Engineer: The binder covers a mostly helical surface of CowN, the nitrogen-fixation sustaining protein of Azospirillum, where tyrosines and small nonpolar side chains lie among charged, largely acidic ones. The binder is an antibody Fv.

Target: MDSFDAPDRYVSFKGIDCEGNSRRIIDRLHMHIDDPAKTNAFWERFRAKLAIAEDPLKRQADGLCLLCANIYYIADLFEEHDDEDGLAMLRQLEDECC

Starting design: VH: EVQLVESGGGLVQPGGSLRLSCAASGFIFLLRVLNWVRQAPGKGLEWVGQIDRPNKEITTHYAESVKGRFTISRDDSKNSLYLQMNSLKTEDTAVYYCARLRFTKKALDYWGQGTTVTVSS VL: DIVMTQTPLSLSVTPGQPASISCKSSQSLLDEDGDPHFNWVLQKPGQSPQRLIYETSKKDSGVPDRFSGSGSGTDFTLKISRVEAEDVGVYYCMQYLDVVTFGQGTKLEIK

Co-folded model of the target and the binder:
Amino acid sequence: MDSFDAPDRYVSFKGIDCEGNSRRIIDRLHMHIDDPAKTNAFWERFRAKLAIAEDPLKRQADGLCLLCANIYYIADLFEEHDDEDGLAMLRQLEDECC
Amino acid sequence: EVQLVESGGGLVQPGGSLRLSCAASGFIFLLRVLNWVRQAPGKGLEWVGQIDRPNKEITTHYAESVKGRFTISRDDSKNSLYLQMNSLKTEDTAVYYCARLRFTKKALDYWGQGTTVTVSS
Amino acid sequence: DIVMTQTPLSLSVTPGQPASISCKSSQSLLDEDGDPHFNWVLQKPGQSPQRLIYETSKKDSGVPDRFSGSGSGTDFTLKISRVEAEDVGVYYCMQYLDVVTFGQGTKLEIK
């Protein structure tokens, strides 16, 4: 069933800037996965998806959906690299936007 | 440090109910899949069920032996996992553990110390 | 359901001697990326279970070098090159590909 409320995952009812939250996490991801010493086959595929989501002609919804669908991989990445600020941003995204 | 502490075990009669709790600390609870595993006296480990993150649509899975009788829930504001056990049977007698999934390792990486449930007349 | 079958169910070993525990799954434990969803868990006497080996062969932090895991998509082996007194306990194989199932356990004792 296609709900009239389907876009809720992209715009929080609490007035939270989910596009901005997504952007900050994407920027944070690049700090890790663009480093050849930290990446792997999964993150290489993920970077390709990010490039599509970062296209200015694409809907921002693709970026948020990509993050929410991969939140466990992102959480493990941030924990593995002791990125506490990244984890806090990710917690906020999950709580308010996913 | 990651800690998982179970509580709420006790003695209950068949047909009764009991609610177990697992208090979590040392990690971001909201971002993790949590599991219940039990061990009957003198027996091996048996998975009970799991609960996924609250993507506004909480997703749970249960072992067939407990489906319809047990309910897993979480309160992310209290970093707590719960197991509501209804219609208890003597075969539900066990030590109950909560355990955290490390997703990229495909493994339960931290376990609590367990709480004992005894179902007996 | 994926059935995990351990052999032997009990093992008594002289200290310093090797030990080997087998586990077979009823179907392949590889996901679509080729990653194995197979683990070894140790429960020492009077303690809660603890992770020992994940992804078939990767040792958890603090696991001694004498432990090694190997296997294919359905056949897995845990080896201890030189058993020590601290290694006593029950070893479980575990899969996390489709829900979670455990083997029956292998009790390791010292002769």

Analyst: Every structure and outcome here is a model's prediction rather than a measurement. Binder residues carry H: or L: for the heavy or light chain, and target residues have no prefix. Numbering is sequential along each chain.

Engineer: H:Leu30, in CDR-H1, rests against Arg91, Glu94 and Asp95. Is the predicted effect of H:Leu30 to Asp on affinity positive, negative, or null?

Analyst: Null, so the start remains the running best. Aspartate forms a salt bridge with Arg91, which may only repay the lost packing.

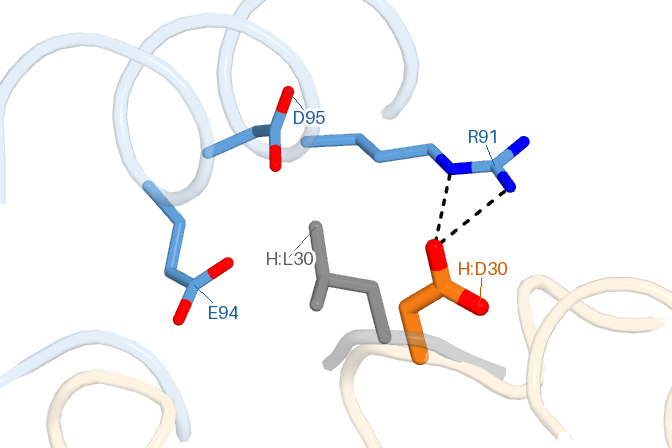
H:Leu30 to Asp beside Arg91, Glu94 and Asp95, with the old side chain gray, the new one orange and target residues blue. These views use one predicted model apiece and draw its polar contacts as dashes; the description keeps to bonds found in a majority of the models.

Engineer: H:Thr104, in CDR-H3, touches Tyr73 and hydrogen-bonds to Asp76. Does modelled binding survive H:Thr104 to Trp intact?

Analyst: No, it weakens. Tryptophan reaches Trp43 and Leu77 but loses the side-chain hydrogen bond to Asp76, suggesting that a small hydroxyl is worth more here than bulk.

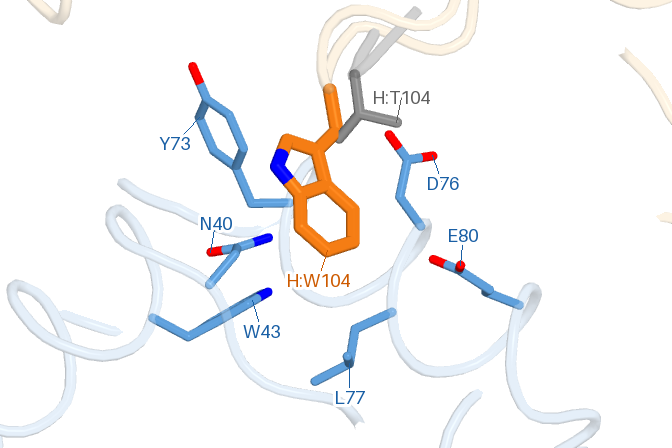
H:Thr104 to Trp with Trp43, Tyr73, Asp76 and Leu77.

Engineer: In CDR-H1, H:Ile28 lies against Leu87 and Arg91, and H:Leu31 against Ala75, Leu90, Arg91 and Glu94. With H:Ile28 to Gln and H:Leu31 to Glu, would predicted binding suffer?

Analyst: Yes, it would. Both touch Leu87, while H:Gln28 meets Glu79 and H:Glu31 pairs with Arg91. Losing leucine's nonpolar packing may be the cost, but neither mutation is isolated.

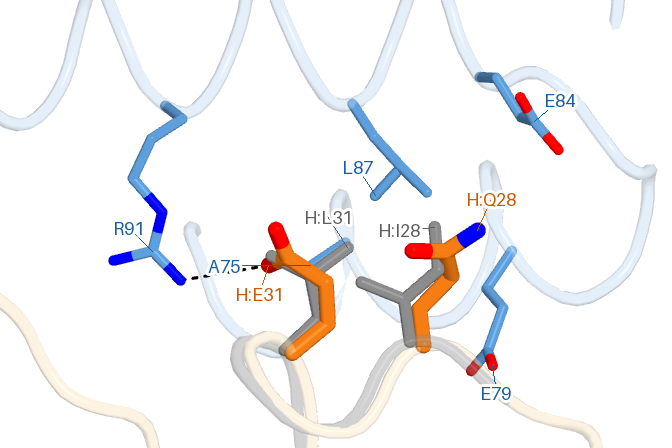
H:Ile28 to Gln and H:Leu31 to Glu near Glu79, Leu87 and Arg91, with the old binder laid onto the new pose.

Engineer: H:Phe103, in CDR-H3, sits against Tyr72 and Tyr73. Does H:Phe103 to Trp strengthen or weaken the modelled complex?

Analyst: It weakens it. The larger ring may not fit, but this mutant cannot be placed reliably, so its contacts offer no explanation.

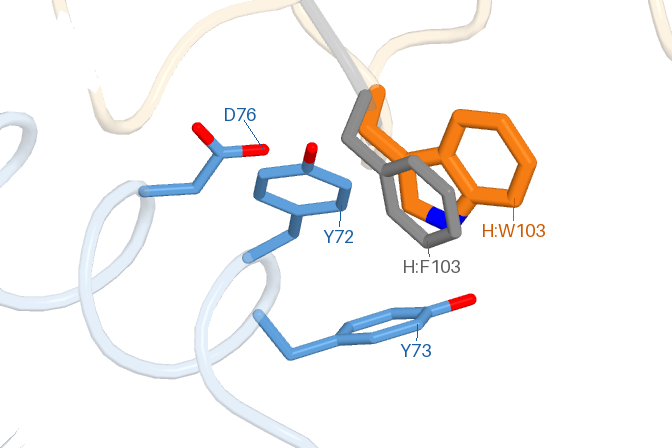
H:Phe103 to Trp with Tyr72, Tyr73 and Asp76.

Engineer: H:Leu30 still lies along Arg91, Glu94 and Asp95. Which direction does computed binding move with H:Leu30 to Gln?

Analyst: Upward, making this the running best. Glutamine hydrogen-bonds to all three and stays packed against Arg91. Longer than aspartate, and able to both donate and accept hydrogen bonds, it probably suits these mixed charges.

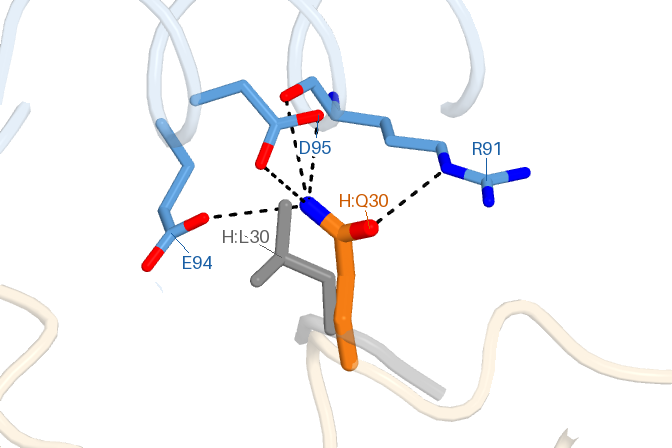
H:Leu30 to Gln with Arg91, Glu94 and Asp95.

Engineer: H:Arg32, in CDR-H1, bonds to Ala75's backbone and forms salt bridges with Asp76 and Glu79. L:Asp60, in CDR-L2, makes no lasting target contact. Do H:Arg32 to Tyr and L:Asp60 to Ser reduce predicted binding?

Analyst: Yes, they reduce it. Tyrosine touches and hydrogen-bonds to Glu79, while serine stays uninvolved. The lost salt bridges may matter, though the pair leaves the cause uncertain.

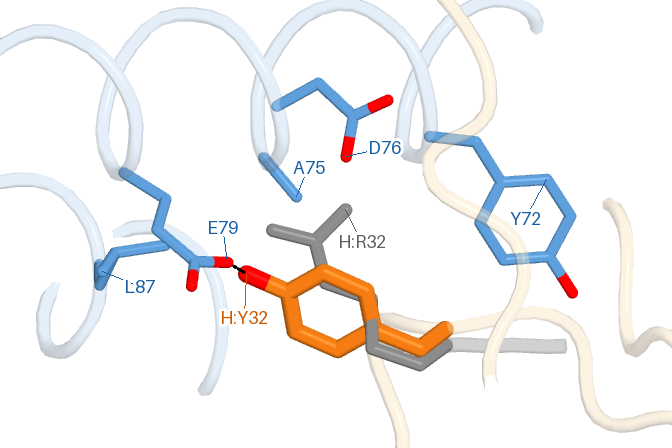
H:Arg32 to Tyr with Ala75, Asp76 and Glu79.

Engineer: H:Phe103 meets Tyr72 and Tyr73, and its backbone bonds to Asp76. Is the expected effect of H:Phe103 to Lys on affinity positive, negative, or null?

Analyst: Strongly negative. Lysine touches and hydrogen-bonds to Tyr72 but leaves Tyr73 and Asp76, and CDR-H1's contacts shift. This aromatic patch probably prefers a nonpolar partner.

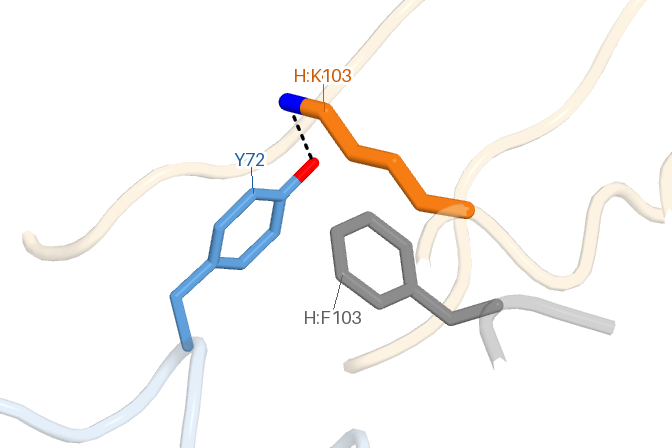
H:Phe103 to Lys beside Tyr72, with the old binder laid onto the new pose.

Engineer: H:Phe27, in CDR-H1, only grazes Glu79. Does predicted binding survive H:Phe27 to Lys intact?

Analyst: Yes, intact, and the running best stands. Lysine just brushes Glu79 and Leu87, and gains and losses elsewhere may cancel.

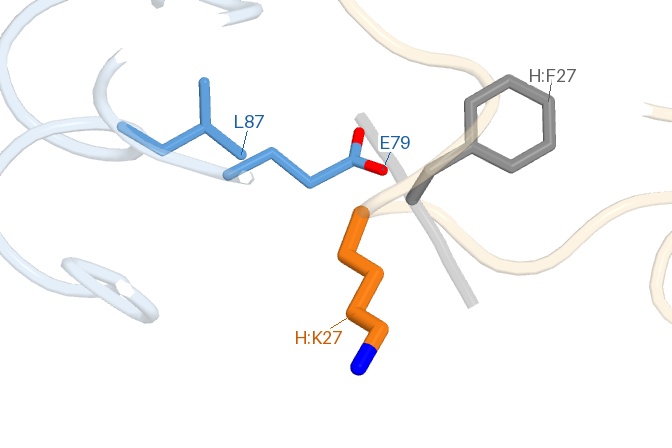
H:Phe27 to Lys with Glu79 and Leu87.

Engineer: H:Asn55, in CDR-H2, scarcely reaches Cys68 and Cys98. With H:Asn55 to Val, would modelled binding suffer?

Analyst: No, it would hold steady, and the mutation is not kept. Valine settles against Cys68 and Ile71, perhaps offset by contacts lost at H:Arg32 and H:Lys56.

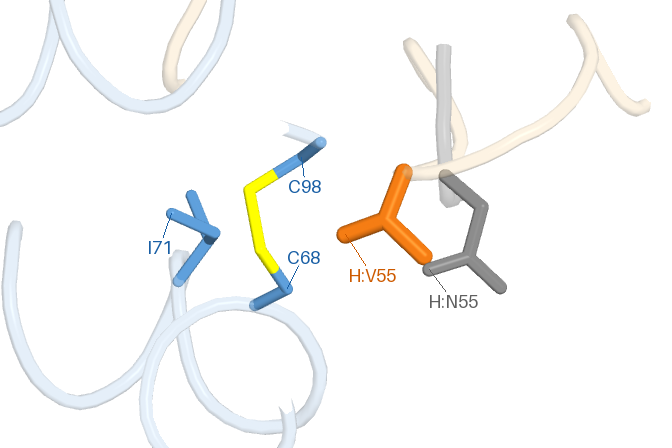
H:Asn55 to Val with Cys68, Ile71 and Cys98.

Engineer: L:Asp33, in CDR-L1, forms a salt bridge with Arg45. Does L:Asp33 to Tyr strengthen or weaken the predicted complex?

Analyst: It does neither, so aspartate stays. Tyrosine lies against Arg45, apparently a fair exchange for the charge pair.

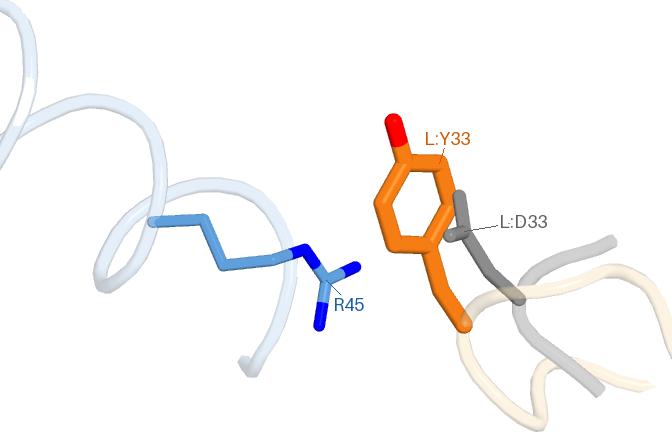
L:Asp33 to Tyr beside Arg45.

Engineer: H:Asn55 still only skims Cys68 and Cys98. Which direction does expected binding move with H:Asn55 to Phe?

Analyst: Upward, and this becomes the running best. The ring covers Cys68 and Ala69. Unlike valine, it adds nonpolar packing without costing contacts elsewhere, which may explain the difference.

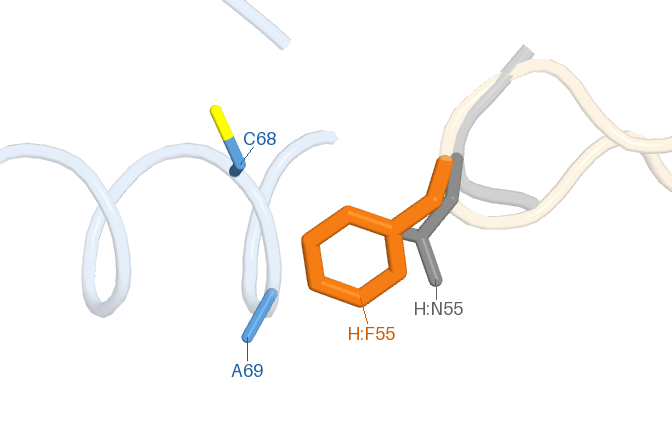
H:Asn55 to Phe with Cys68 and Ala69.

Engineer: H:Lys56, in CDR-H2, touches Glu94 and Cys98 and bonds to Asp95's backbone. H:Arg102, in CDR-H3, forms salt bridges with Asp76, Glu79 and Glu80. Do H:Lys56 to Gly and H:Arg102 to His reduce computed binding?

Analyst: No, they increase it, and both join the running best. Glycine hardly reaches Glu94, while histidine touches and hydrogen-bonds to Asp76. These sparser contacts do not explain the gain, and neither mutation can take sole credit.

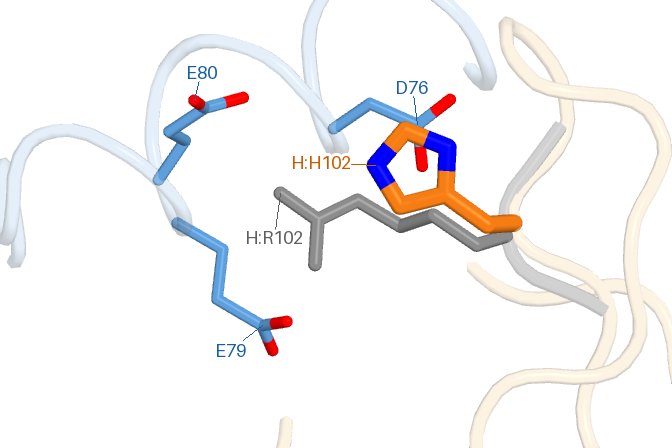
H:Arg102 to His with Asp76, Glu79 and Glu80.

Engineer: H:Pro54, in CDR-H2, grazes Tyr72. Is the predicted effect of H:Pro54 to Leu on affinity positive, negative, or null?

Analyst: Slightly positive, and it is carried forward. Leucine rests on Ala69, probably extending the nonpolar contact beside H:Phe55.

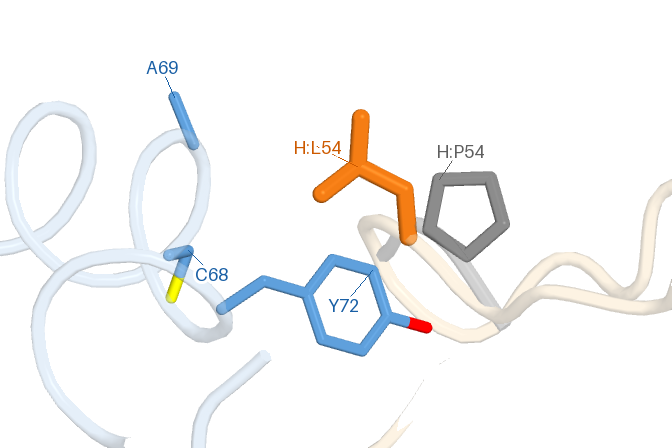
H:Pro54 to Leu with Cys68, Ala69 and Tyr72.

Engineer: H:Phe27 remains in faint contact with Glu79. Does modelled binding survive H:Phe27 to His intact?

Analyst: No, it weakens greatly. Histidine merely brushes Glu84, which does not explain the drop. H:Ile28, H:Gln30 and H:Arg32 lose contacts, so the loop may shift, although lysine here also disturbs neighbors without a penalty.

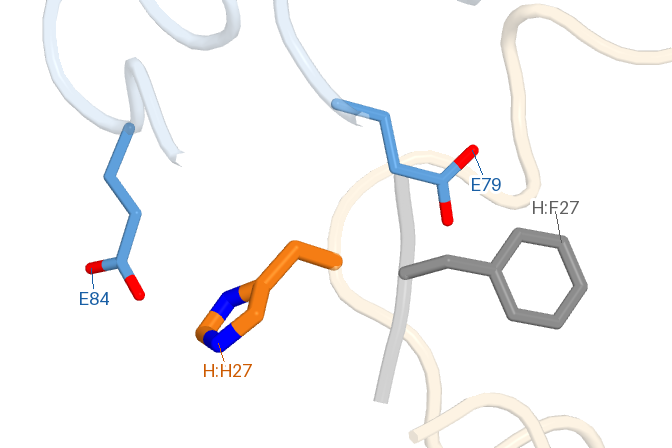
H:Phe27 to His with Glu79 and Glu84.

Engineer: H:Arg53, in CDR-H2, forms a salt bridge with Glu94, and its backbone bonds to Tyr72. With H:Arg53 to Asn, would predicted binding suffer?

Analyst: Yes, it would. Only the backbone bond remains, and H:Leu54 leaves Ala69 for Tyr72. Asparagine presumably lacks the reach and charge that Glu94 favors.

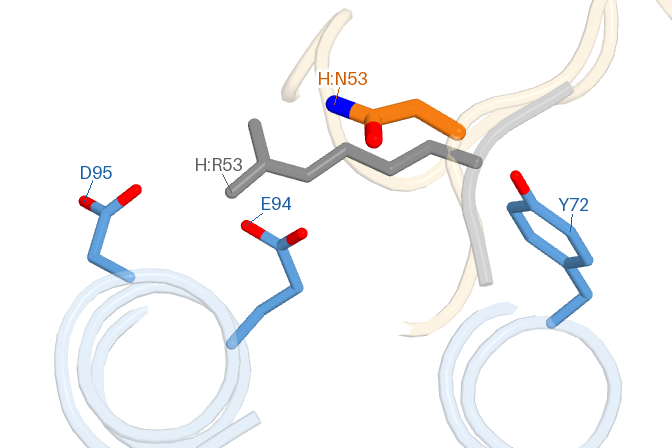
H:Arg53 to Asn with Tyr72, Glu94 and Asp95.

Engineer: H:Gln30 now hydrogen-bonds to Arg91 and Glu94, and H:Phe103 lies against Tyr72 and Tyr73. Do H:Gln30 to Met and H:Phe103 to Met strengthen or weaken the computed complex?

Analyst: They do neither, and are not kept. H:Met30 runs along Arg91, Glu94 and Asp95, while H:Met103 holds both tyrosines. Flexible nonpolar chains may substitute adequately, though opposing effects could be hidden.

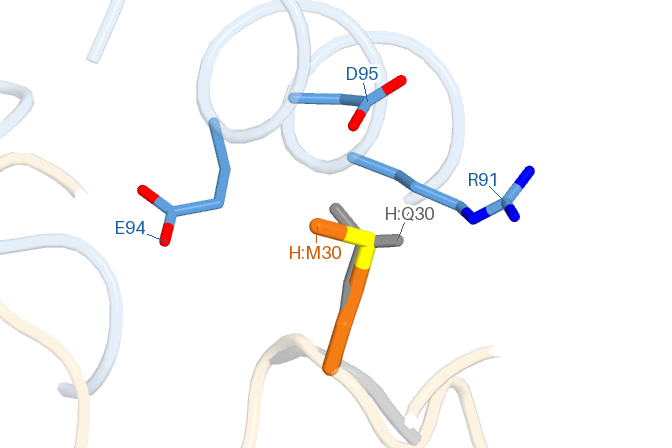
H:Gln30 to Met with Arg91, Glu94 and Asp95.

Engineer: H:Arg32 still engages Ala75, Asp76 and Glu79. Does H:Arg32 to Tyr alone reduce predicted binding?

Analyst: No, it holds, and the running best is unchanged. Tyrosine hydrogen-bonds to Glu79, so the salt bridges seem dispensable here. The earlier paired loss could reflect L:Asp60 to Ser or the different surrounding residues.

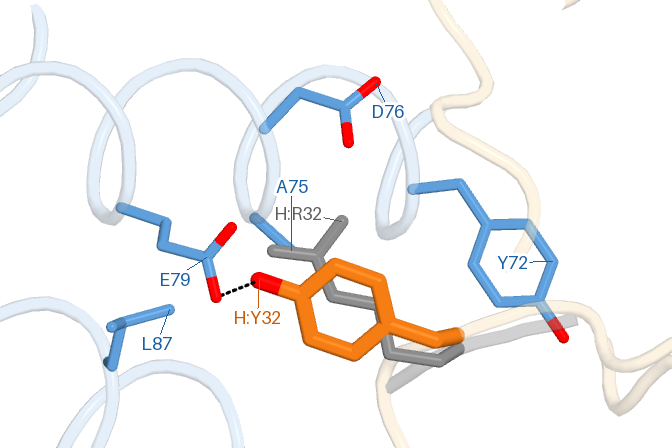
H:Arg32 to Tyr with Ala75, Asp76 and Glu79.

Engineer: Which design is best overall?

Analyst: The one carrying H:Leu30 to Gln, H:Pro54 to Leu, H:Asn55 to Phe, H:Lys56 to Gly and H:Arg102 to His. It is predicted to be far better than the start, with a confidently modelled interface.

Final design: VH: EVQLVESGGGLVQPGGSLRLSCAASGFIFQLRVLNWVRQAPGKGLEWVGQIDRLFGEITTHYAESVKGRFTISRDDSKNSLYLQMNSLKTEDTAVYYCARLHFTKKALDYWGQGTTVTVSS VL: DIVMTQTPLSLSVTPGQPASISCKSSQSLLDEDGDPHFNWVLQKPGQSPQRLIYETSKKDSGVPDRFSGSGSGTDFTLKISRVEAEDVGVYYCMQYLDVVTFGQGTKLEIK

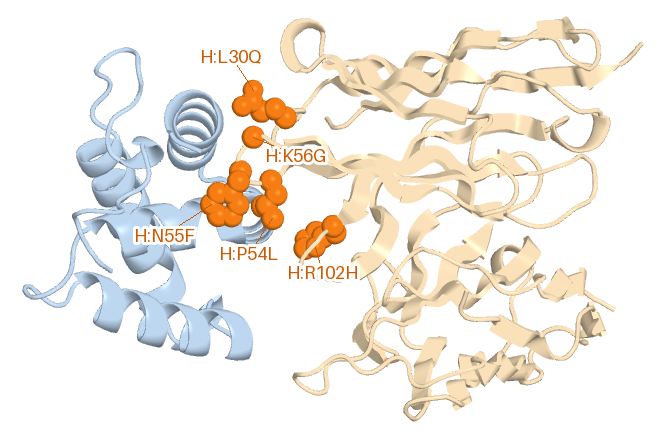
The whole final complex, with the target pale blue, the binder pale orange and side chains that differ from the start as orange spheres.

Engineer: What does this target want from a binder?

Analyst: The predictions favor an interface carried by the heavy chain. Tyr72 and Tyr73 suit a moderately sized nonpolar residue such as H:Phe103, next to the small hydroxyl of H:Thr104 bonding to Asp76. Cys68 and Ala69 reward nonpolar cover from H:Phe55 and, slightly, H:Leu54. Around Arg91 and Glu94, the favored arrangement combines the amide of H:Gln30, the long positive chain of H:Arg53, and packing from H:Ile28 and H:Leu31.

The predictions disfavor tryptophan or lysine in place of H:Phe103, tryptophan for H:Thr104, histidine for H:Phe27, asparagine for H:Arg53, and making H:Ile28 and H:Leu31 polar together. Despite the acidic surface, more positive charge is not automatically better: H:Gly56 with H:His102 is favored over the original lysine and arginine.